# Single-residue replacements in a nanobody against an AMP-binding enzyme

## The starting design and how it sits

The target is an AMP-binding enzyme from Gammaproteobacteria, and the chain used here may be only one domain of it. Binding throughout this document is a structure prediction model's estimate; no assay has measured it.

Target sequence: KIRGFRIELGEIEEQLATCKGVSDAVVIAREEESGDKRLVAYVTPQSGVTLTPSQLREQLSVRLMESMLPSAFVILDAFPLSANGKLDRKAL

The binder is a nanobody, a single antibody domain that usually engages its target through three loops, CDR1, CDR2 and CDR3. Residues in both chains are numbered sequentially along the sequences shown.

Starting binder sequence: DVQLQESGGGLVQAGGSLRLSCAASGSIDRYFSMGWWRQAPGKEREFVARIRNDGTTYLADSVKGRFTISIDSAENTLALQMNRLKPEDTAVYYCFAKNNGPYWGQGTQVTVSS

In the predicted complex, CDR1 places Phe32 against target residues Asp24, Val26, Phe79 and Leu87, and Ser33 hydrogen-bonds to Asp24. CDR2 supplies much of the charge: Arg50 and Arg52 form salt bridges with the target's acidic residues, while Asp54 pairs with target Arg89. Asn53 reaches the backbone of target Gly85 and Leu87, and Tyr58 lies over Gly10, Glu11 and Glu14. From CDR3, Lys98 forms a salt bridge with Asp24. The site therefore combines an acidic face with a small hydrophobic patch.

Each round below changes one binder residue in the working design, the best-ranked version so far.

## Round 1: Lys98Arg

Position 98 is in CDR3, where Lys98 holds a salt bridge with target Asp24. The replacement keeps the positive charge but brings a larger head group.

Lys98Arg is predicted to be a large gain for binding, and it enters the working design. Arg98 now pairs with Glu14, hydrogen-bonds to the backbone of Ala17 and rests against Ala17 and Asp24. Arginine's broader, multiply hydrogen-bonding group probably serves this acidic corner better than lysine's single amine. The gain comes despite lost contacts elsewhere, including the Arg52 and Asp54 salt bridges.

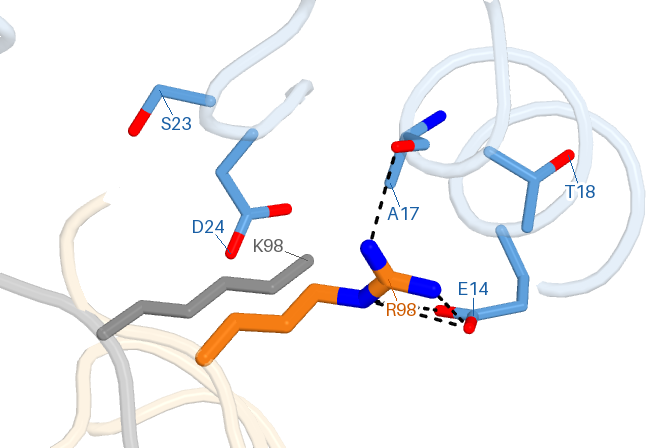
Close-up of Lys98Arg, with the old side chain in gray, the new one in orange and target residues Glu14, Ala17, Thr18, Ser23 and Asp24 in blue. In every panel, a dashed line is a polar contact in that particular model; a bond that most other predictions lack is treated as absent in the text.

## Round 2: Phe32Tyr

Phe32, in CDR1, lies against target Asp24, Val26, Phe79 and Leu87. Tyrosine keeps the aromatic ring and adds a hydroxyl.

For the binder in complex with the target, the Phe32Tyr variant is predicted to be a strongly affinity-reducing change, so Phe32 stays. The model gives no dependable placement for the variant, leaving no new contacts to read. The added polar group may be poorly tolerated beside Val26, Phe79 and Leu87.

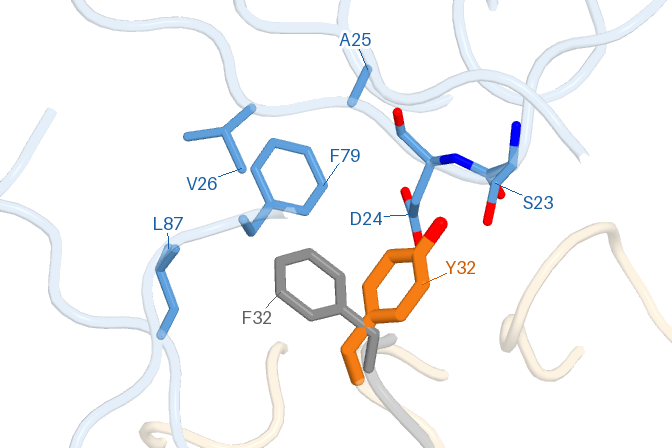
Close-up of Phe32Tyr, the variant laid onto the earlier design's pose, with target residues Ser23, Asp24, Ala25, Val26, Phe79 and Leu87.

## Round 3: Gly101Ser

Gly101 sits in CDR3 and makes only slight contact with target Ser23 and Gln46. Serine adds a small polar side chain.

The predicted outcome of Gly101Ser for engagement of the target is a large loss, and glycine is retained. The complex is no longer placed with confidence, so its contacts cannot be interpreted. A likely reason is that even a small side chain costs space or backbone freedom here.

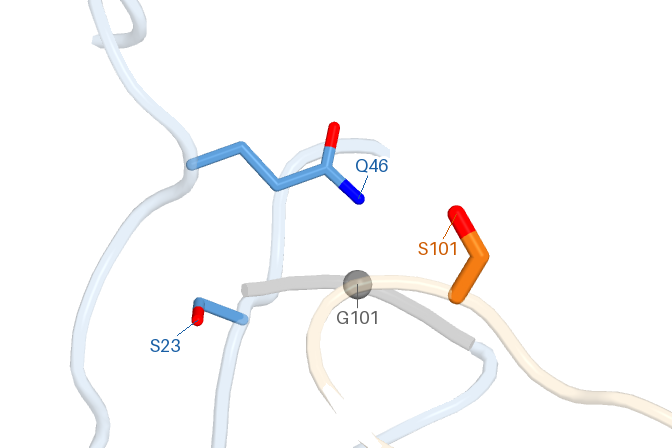
Close-up of Gly101Ser, with target residues Ser23 and Gln46.

## Round 4: Asn100Gly

Next to it in CDR3, Asn100 hydrogen-bonds to target Ser47. Glycine removes the side chain altogether.

Asn100Gly is predicted to be binding-neutral, and the working design keeps Asn100. Gly100 uses its backbone to hydrogen-bond with Ser23 and Ser47. Elsewhere, Arg52 regains its hydrogen bond to the backbone of Ala25, while Trp37 gives up its hydrogen bond to Glu14. The asparagine side chain thus seems dispensable, probably because backbone contacts can take its place.

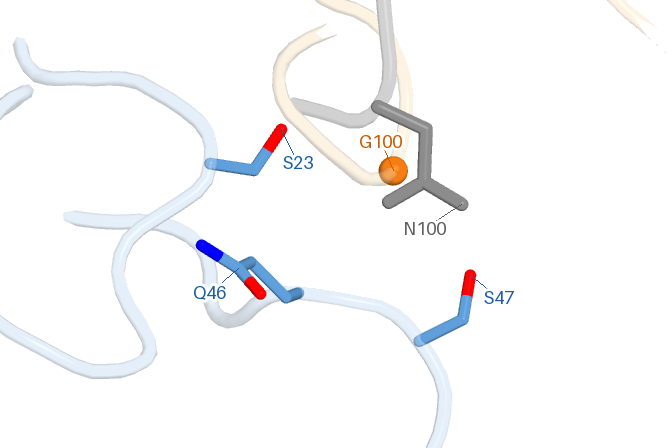
Close-up of Asn100Gly, with target residues Ser23, Gln46 and Ser47.

## Round 5: Arg98Tyr

Arg98 now bridges to target Glu14, hydrogen-bonds to the backbone of Ala17 and touches Ala17 and Asp24. Tyrosine retains bulk but has no positive charge.

For the binder in complex with the target, the Arg98Tyr variant is modelled as a severely affinity-reducing change, and Arg98 remains. No trustworthy arrangement emerges from the prediction. The loss is consistent with removing a positive charge from an acidic setting.

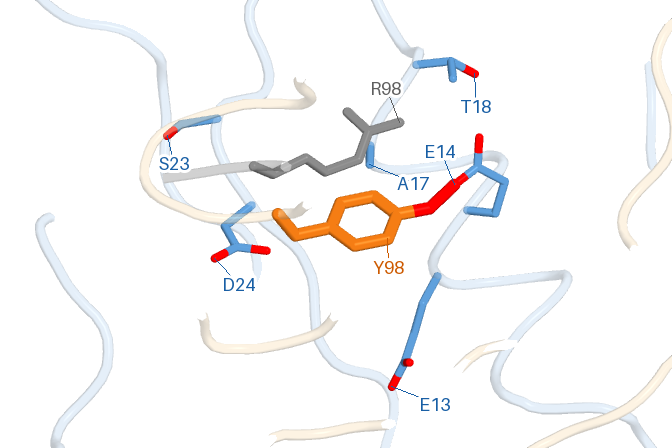
Close-up of Arg98Tyr, with target residues Glu13, Glu14, Ala17, Thr18, Ser23 and Asp24.

## Round 6: Asn100Arg

This round returns to Asn100 and its hydrogen bond to target Ser47, now introducing a long, positively charged side chain.

The predicted outcome of Asn100Arg for engagement of the target is an improvement, and Arg100 joins the working design. Its listed contacts come from the backbone, with hydrogen bonds to Ser23 and Ser47. Arg52 also regains its salt bridge with Asp24. Because Gly100 makes similar backbone contacts without a gain, those bonds do not explain the improvement; the added positive charge near an acidic target surface may contribute.

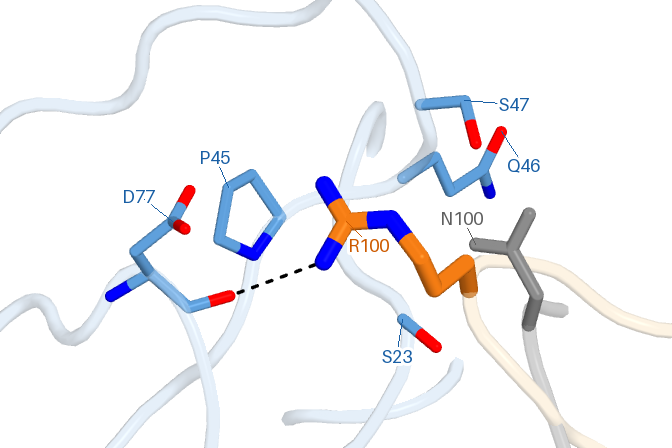
Close-up of Asn100Arg, with target residues Ser23, Pro45, Gln46, Ser47 and Asp77.

## Round 7: Gly101Asn

In the updated design, the backbone of Gly101 hydrogen-bonds to target Ser23. Asparagine brings a larger polar side chain than the serine tried earlier.

Gly101Asn is predicted to be a heavy loss for binding, so Gly101 stays. Asn101 only grazes Ser23 and Gln46, and the backbone hydrogen bond is gone. Phe32 also loses Phe79, Ser33 loses Asp24, and Asn53 loses the backbone of Leu87. As with serine, the likely problem is a side chain where the loop favors none.

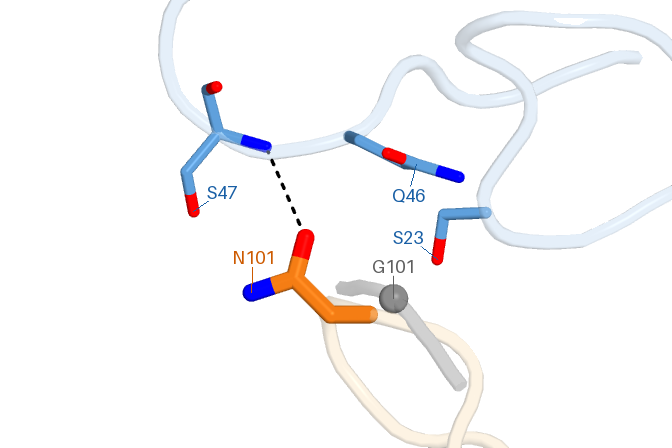
Close-up of Gly101Asn, with target residues Ser23, Gln46 and Ser47.

## Round 8: Phe32Val

Phe32 still covers target Asp24, Val26, Phe79 and Leu87. Valine is also hydrophobic, but smaller and not aromatic.

For the binder in complex with the target, the Phe32Val variant is expected to be a markedly affinity-reducing change, and it is set aside. The model cannot settle the complex into a reliable position. Valine probably leaves too much of the hydrophobic patch uncovered.

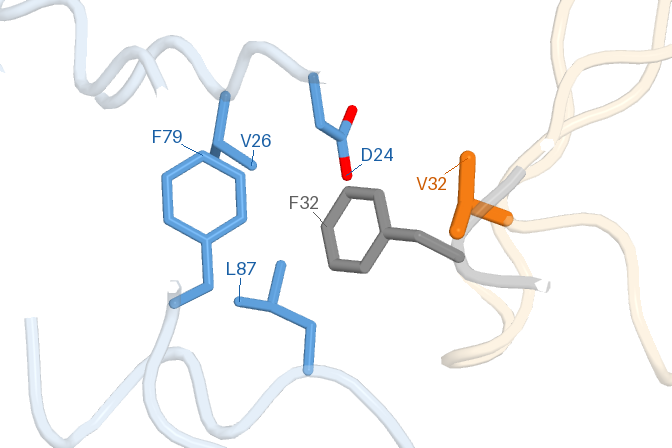
Close-up of Phe32Val, with target residues Asp24, Val26, Phe79 and Leu87.

## Round 9: Arg98Ser

Arg98 now forms salt bridges with both Glu14 and Asp24 of the target and rests against Ala17 and Asp24. Serine is short and uncharged.

The predicted outcome of Arg98Ser for engagement of the target is a large loss, leaving Arg98 in place. Ser98 keeps one hydrogen bond to Asp24, but the whole binder shifts. Arg50 loses its salt bridge with Glu13 and moves toward Ser23 and Asp24. One hydrogen bond from a short side chain probably cannot replace arginine's charge and reach.

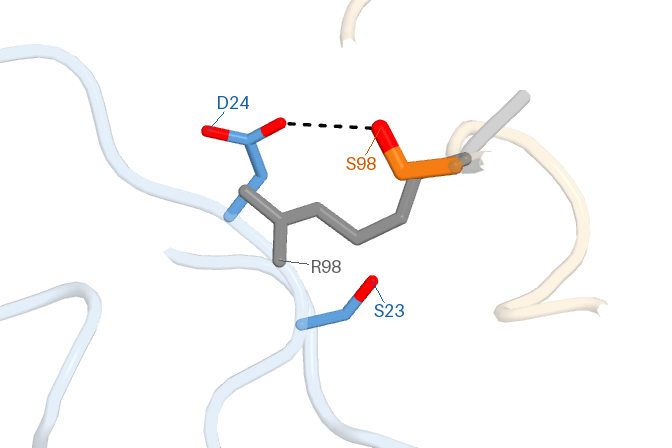
Close-up of Arg98Ser, the old binder laid onto the new pose, with target residues Ser23 and Asp24.

## Round 10: Arg98Leu

The same arginine, with its salt bridges to target Glu14 and Asp24, is now exchanged for leucine, which is nonpolar.

Arg98Leu is predicted to be a severe loss for binding, and the working design is unchanged. The variant yields no pose firm enough to interpret. Placing a greasy side chain among acidic residues, with no charge to pair with them, is the probable fault.

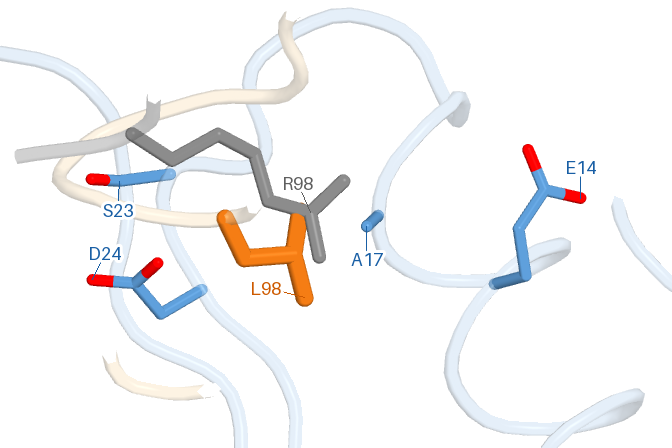
Close-up of Arg98Leu, with target residues Glu14, Ala17, Ser23 and Asp24.

## Round 11: Arg52Glu

Arg52, in CDR2, bridges to target Glu13 and Asp24 and hydrogen-bonds to the backbone of Ala25, but its charge also lies close to the like-charged Arg89. Glutamate reverses the sign.

For the binder in complex with the target, the Arg52Glu variant is predicted to be a drastically affinity-reducing change, so Arg52 is kept. The placement becomes too uncertain to describe. Repulsion from Glu13 and Asp24 likely outweighs any attraction to Arg89.

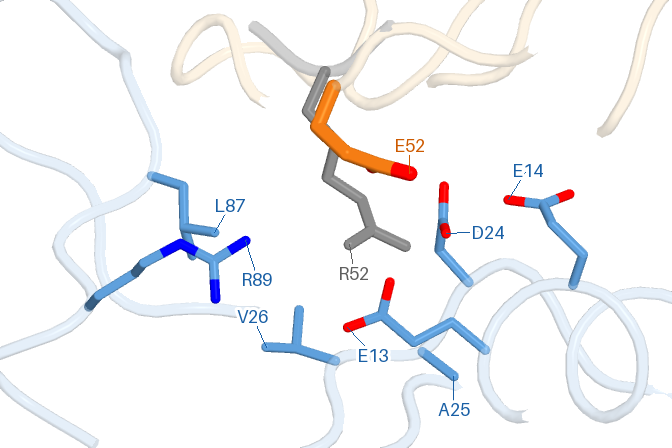
Close-up of Arg52Glu, the variant laid onto the earlier design's pose, with target residues Glu13, Glu14, Asp24, Ala25, Val26, Leu87 and Arg89.

## Round 12: Arg50Tyr

Arg50, also in CDR2, forms salt bridges with target Glu13 and Glu14 and lies against Glu14. Tyrosine offers an aromatic ring instead of a charge.

The predicted outcome of Arg50Tyr for engagement of the target is a large loss, and arginine stays. The modelled complex is not well determined. Two glutamates left without their positive partner offer the simplest explanation.

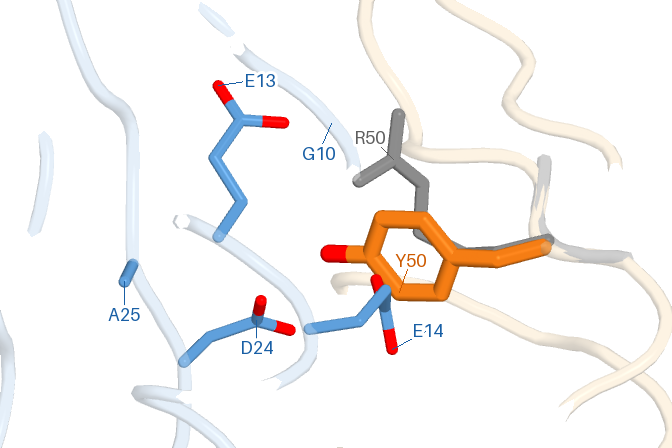
Close-up of Arg50Tyr, the variant laid onto the earlier design's pose, with target residues Gly10, Glu13, Glu14, Asp24 and Ala25.

## Round 13: Asn53Asp

Asn53, in CDR2, hydrogen-bonds through its side chain to the backbone of target Gly85 and Leu87, and its own backbone bonds to Lys86. Aspartate is similar in size but negatively charged.

Asn53Asp is predicted to be a substantial loss for binding, so it is not adopted. No confident arrangement remains to inspect. The amide probably matters for those backbone contacts, and nearby Lys86 does not appear to compensate for its loss.

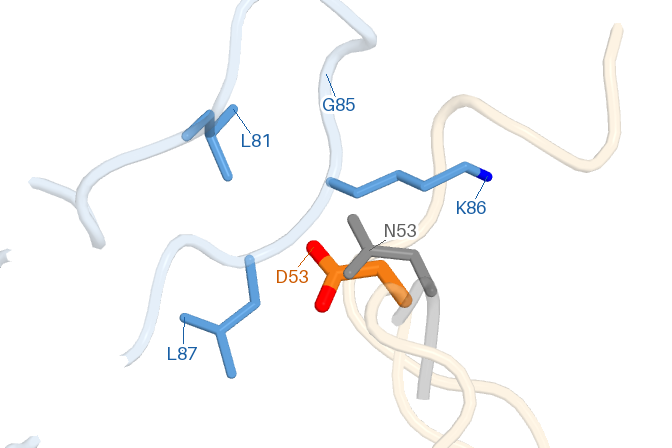
Close-up of Asn53Asp, the variant laid onto the earlier design's pose, with target residues Leu81, Gly85, Lys86 and Leu87.

## Round 14: Tyr58Ser

Tyr58, at the far end of CDR2, spreads over target Gly10, Glu11 and Glu14. Serine removes the ring.

For the binder in complex with the target, the Tyr58Ser variant is computed to be a strongly affinity-reducing change, and Tyr58 remains. Ser58 touches only Gly10. Trp37 and Phe96 move onto Glu14 and Phe47 onto Glu11, but Ser33 loses its bond to Asp24, and Asp54 and Arg98 lose contact with Leu87 and Asp24. The small side chain probably cannot fill the space the ring covered.

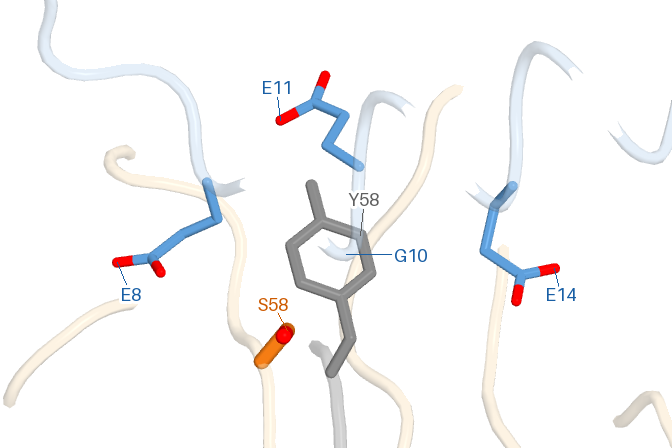
Close-up of Tyr58Ser, with target residues Glu8, Gly10, Glu11 and Glu14.

## Round 15: Arg52Phe

Arg52 again gives up its salt bridges with target Glu13 and Asp24, its bond to the backbone of Ala25 and its proximity to Arg89, this time for an uncharged aromatic ring.

The predicted outcome of Arg52Phe for engagement of the target is an improvement, and Phe52 enters the working design. The ring lies against Glu13 and Val26, and binder Thr56 gains a hydrogen bond to Arg89. Contact with Val26 and relief of the like-charge clash with Arg89 plausibly repay the lost salt bridges.

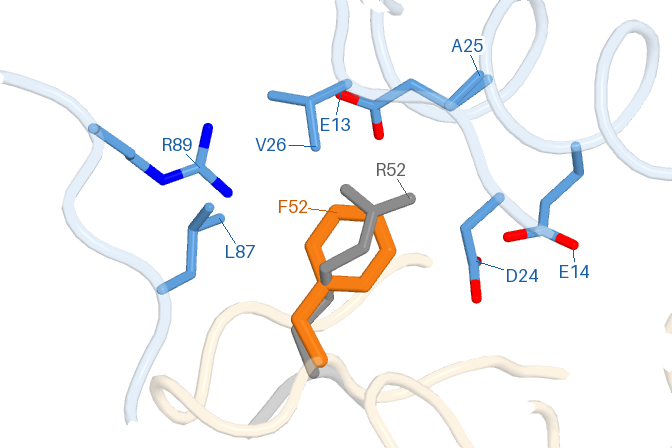
Close-up of Arg52Phe, with target residues Glu13, Glu14, Asp24, Ala25, Val26, Leu87 and Arg89.

## Round 16: Phe52Leu

Phe52 now rests on target Glu13 and Val26. Leucine is still hydrophobic, but lacks the ring.

Phe52Leu is predicted to be binding-neutral, and Phe52 is retained. Leu52 has only light contact with Glu13, Val26, Leu87 and Arg89. The position seems to accept an uncharged, nonpolar side chain without strictly needing an aromatic one.

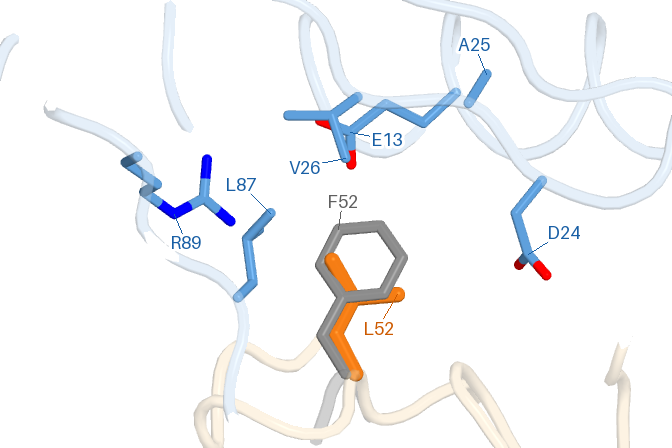
Close-up of Phe52Leu, with target residues Glu13, Asp24, Ala25, Val26, Leu87 and Arg89.

## Round 17: Arg98Tyr beside Phe52

The tyrosine replacement is repeated in the updated design, where Arg98 bridges to target Glu14 and Asp24 and lies against Asp24.

For the binder in complex with the target, the Arg98Tyr variant is again predicted to be a severely affinity-reducing change, so Arg98 stays. As before, no dependable pose results. The changes at positions 52 and 100 do not remove the apparent need for positive charge at 98.

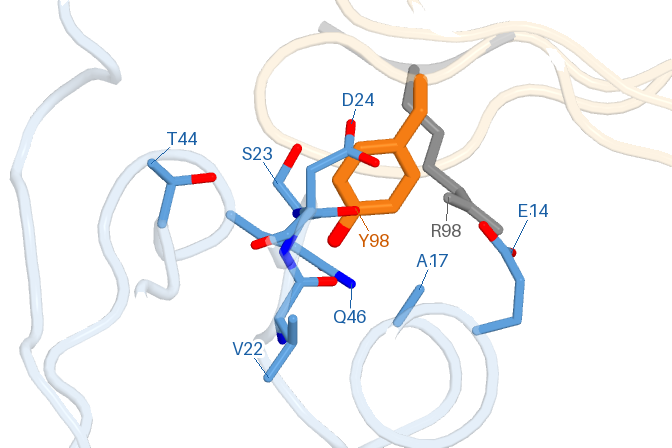
Close-up of Arg98Tyr, the variant laid onto the earlier design's pose, with target residues Glu14, Ala17, Val22, Ser23, Asp24, Thr44 and Gln46.

## The best design

The best-ranked design carries Lys98Arg, Asn100Arg and Arg52Phe, and is predicted to bind far better than the start.

Final binder sequence: DVQLQESGGGLVQAGGSLRLSCAASGSIDRYFSMGWWRQAPGKEREFVARIFNDGTTYLADSVKGRFTISIDSAENTLALQMNRLKPEDTAVYYCFARNRGPYWGQGTQVTVSS

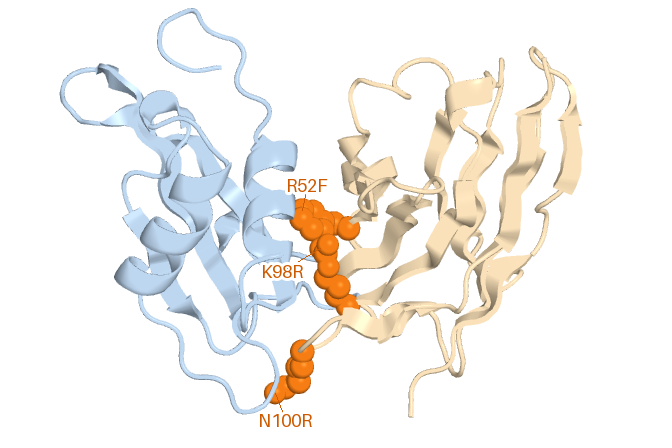
The whole final complex, with the target in pale blue, the binder in pale orange and the side chains that differ from the start as orange spheres.

## What this target wants from a binder

The predictions favor positive charge facing the target's Glu13, Glu14 and Asp24. Arginine is the best residue tried at position 98, ahead of lysine and far ahead of tyrosine, serine and leucine. Arg50 also appears important, though only tyrosine tests it.

Around target Val26, Phe79 and Leu87, the predictions favor phenylalanine at position 32; neither an added hydroxyl nor a smaller side chain is tolerated. Position 52 is more flexible: phenylalanine improves on arginine, leucine performs about as well as phenylalanine, and glutamate is strongly disfavored.

Tyr58 supplies useful aromatic bulk over Gly10, Glu11 and Glu14, and Asn53 appears to need its neutral amide near Gly85 and Leu87. Each rests on a single replacement. At position 101, glycine is preferred over both side chains tried. Position 100 tolerates asparagine or glycine and favors arginine, for reasons the contacts leave open.

The changes to avoid are negative charge at 52, loss of positive charge at 50 or 98, and side chains at 101.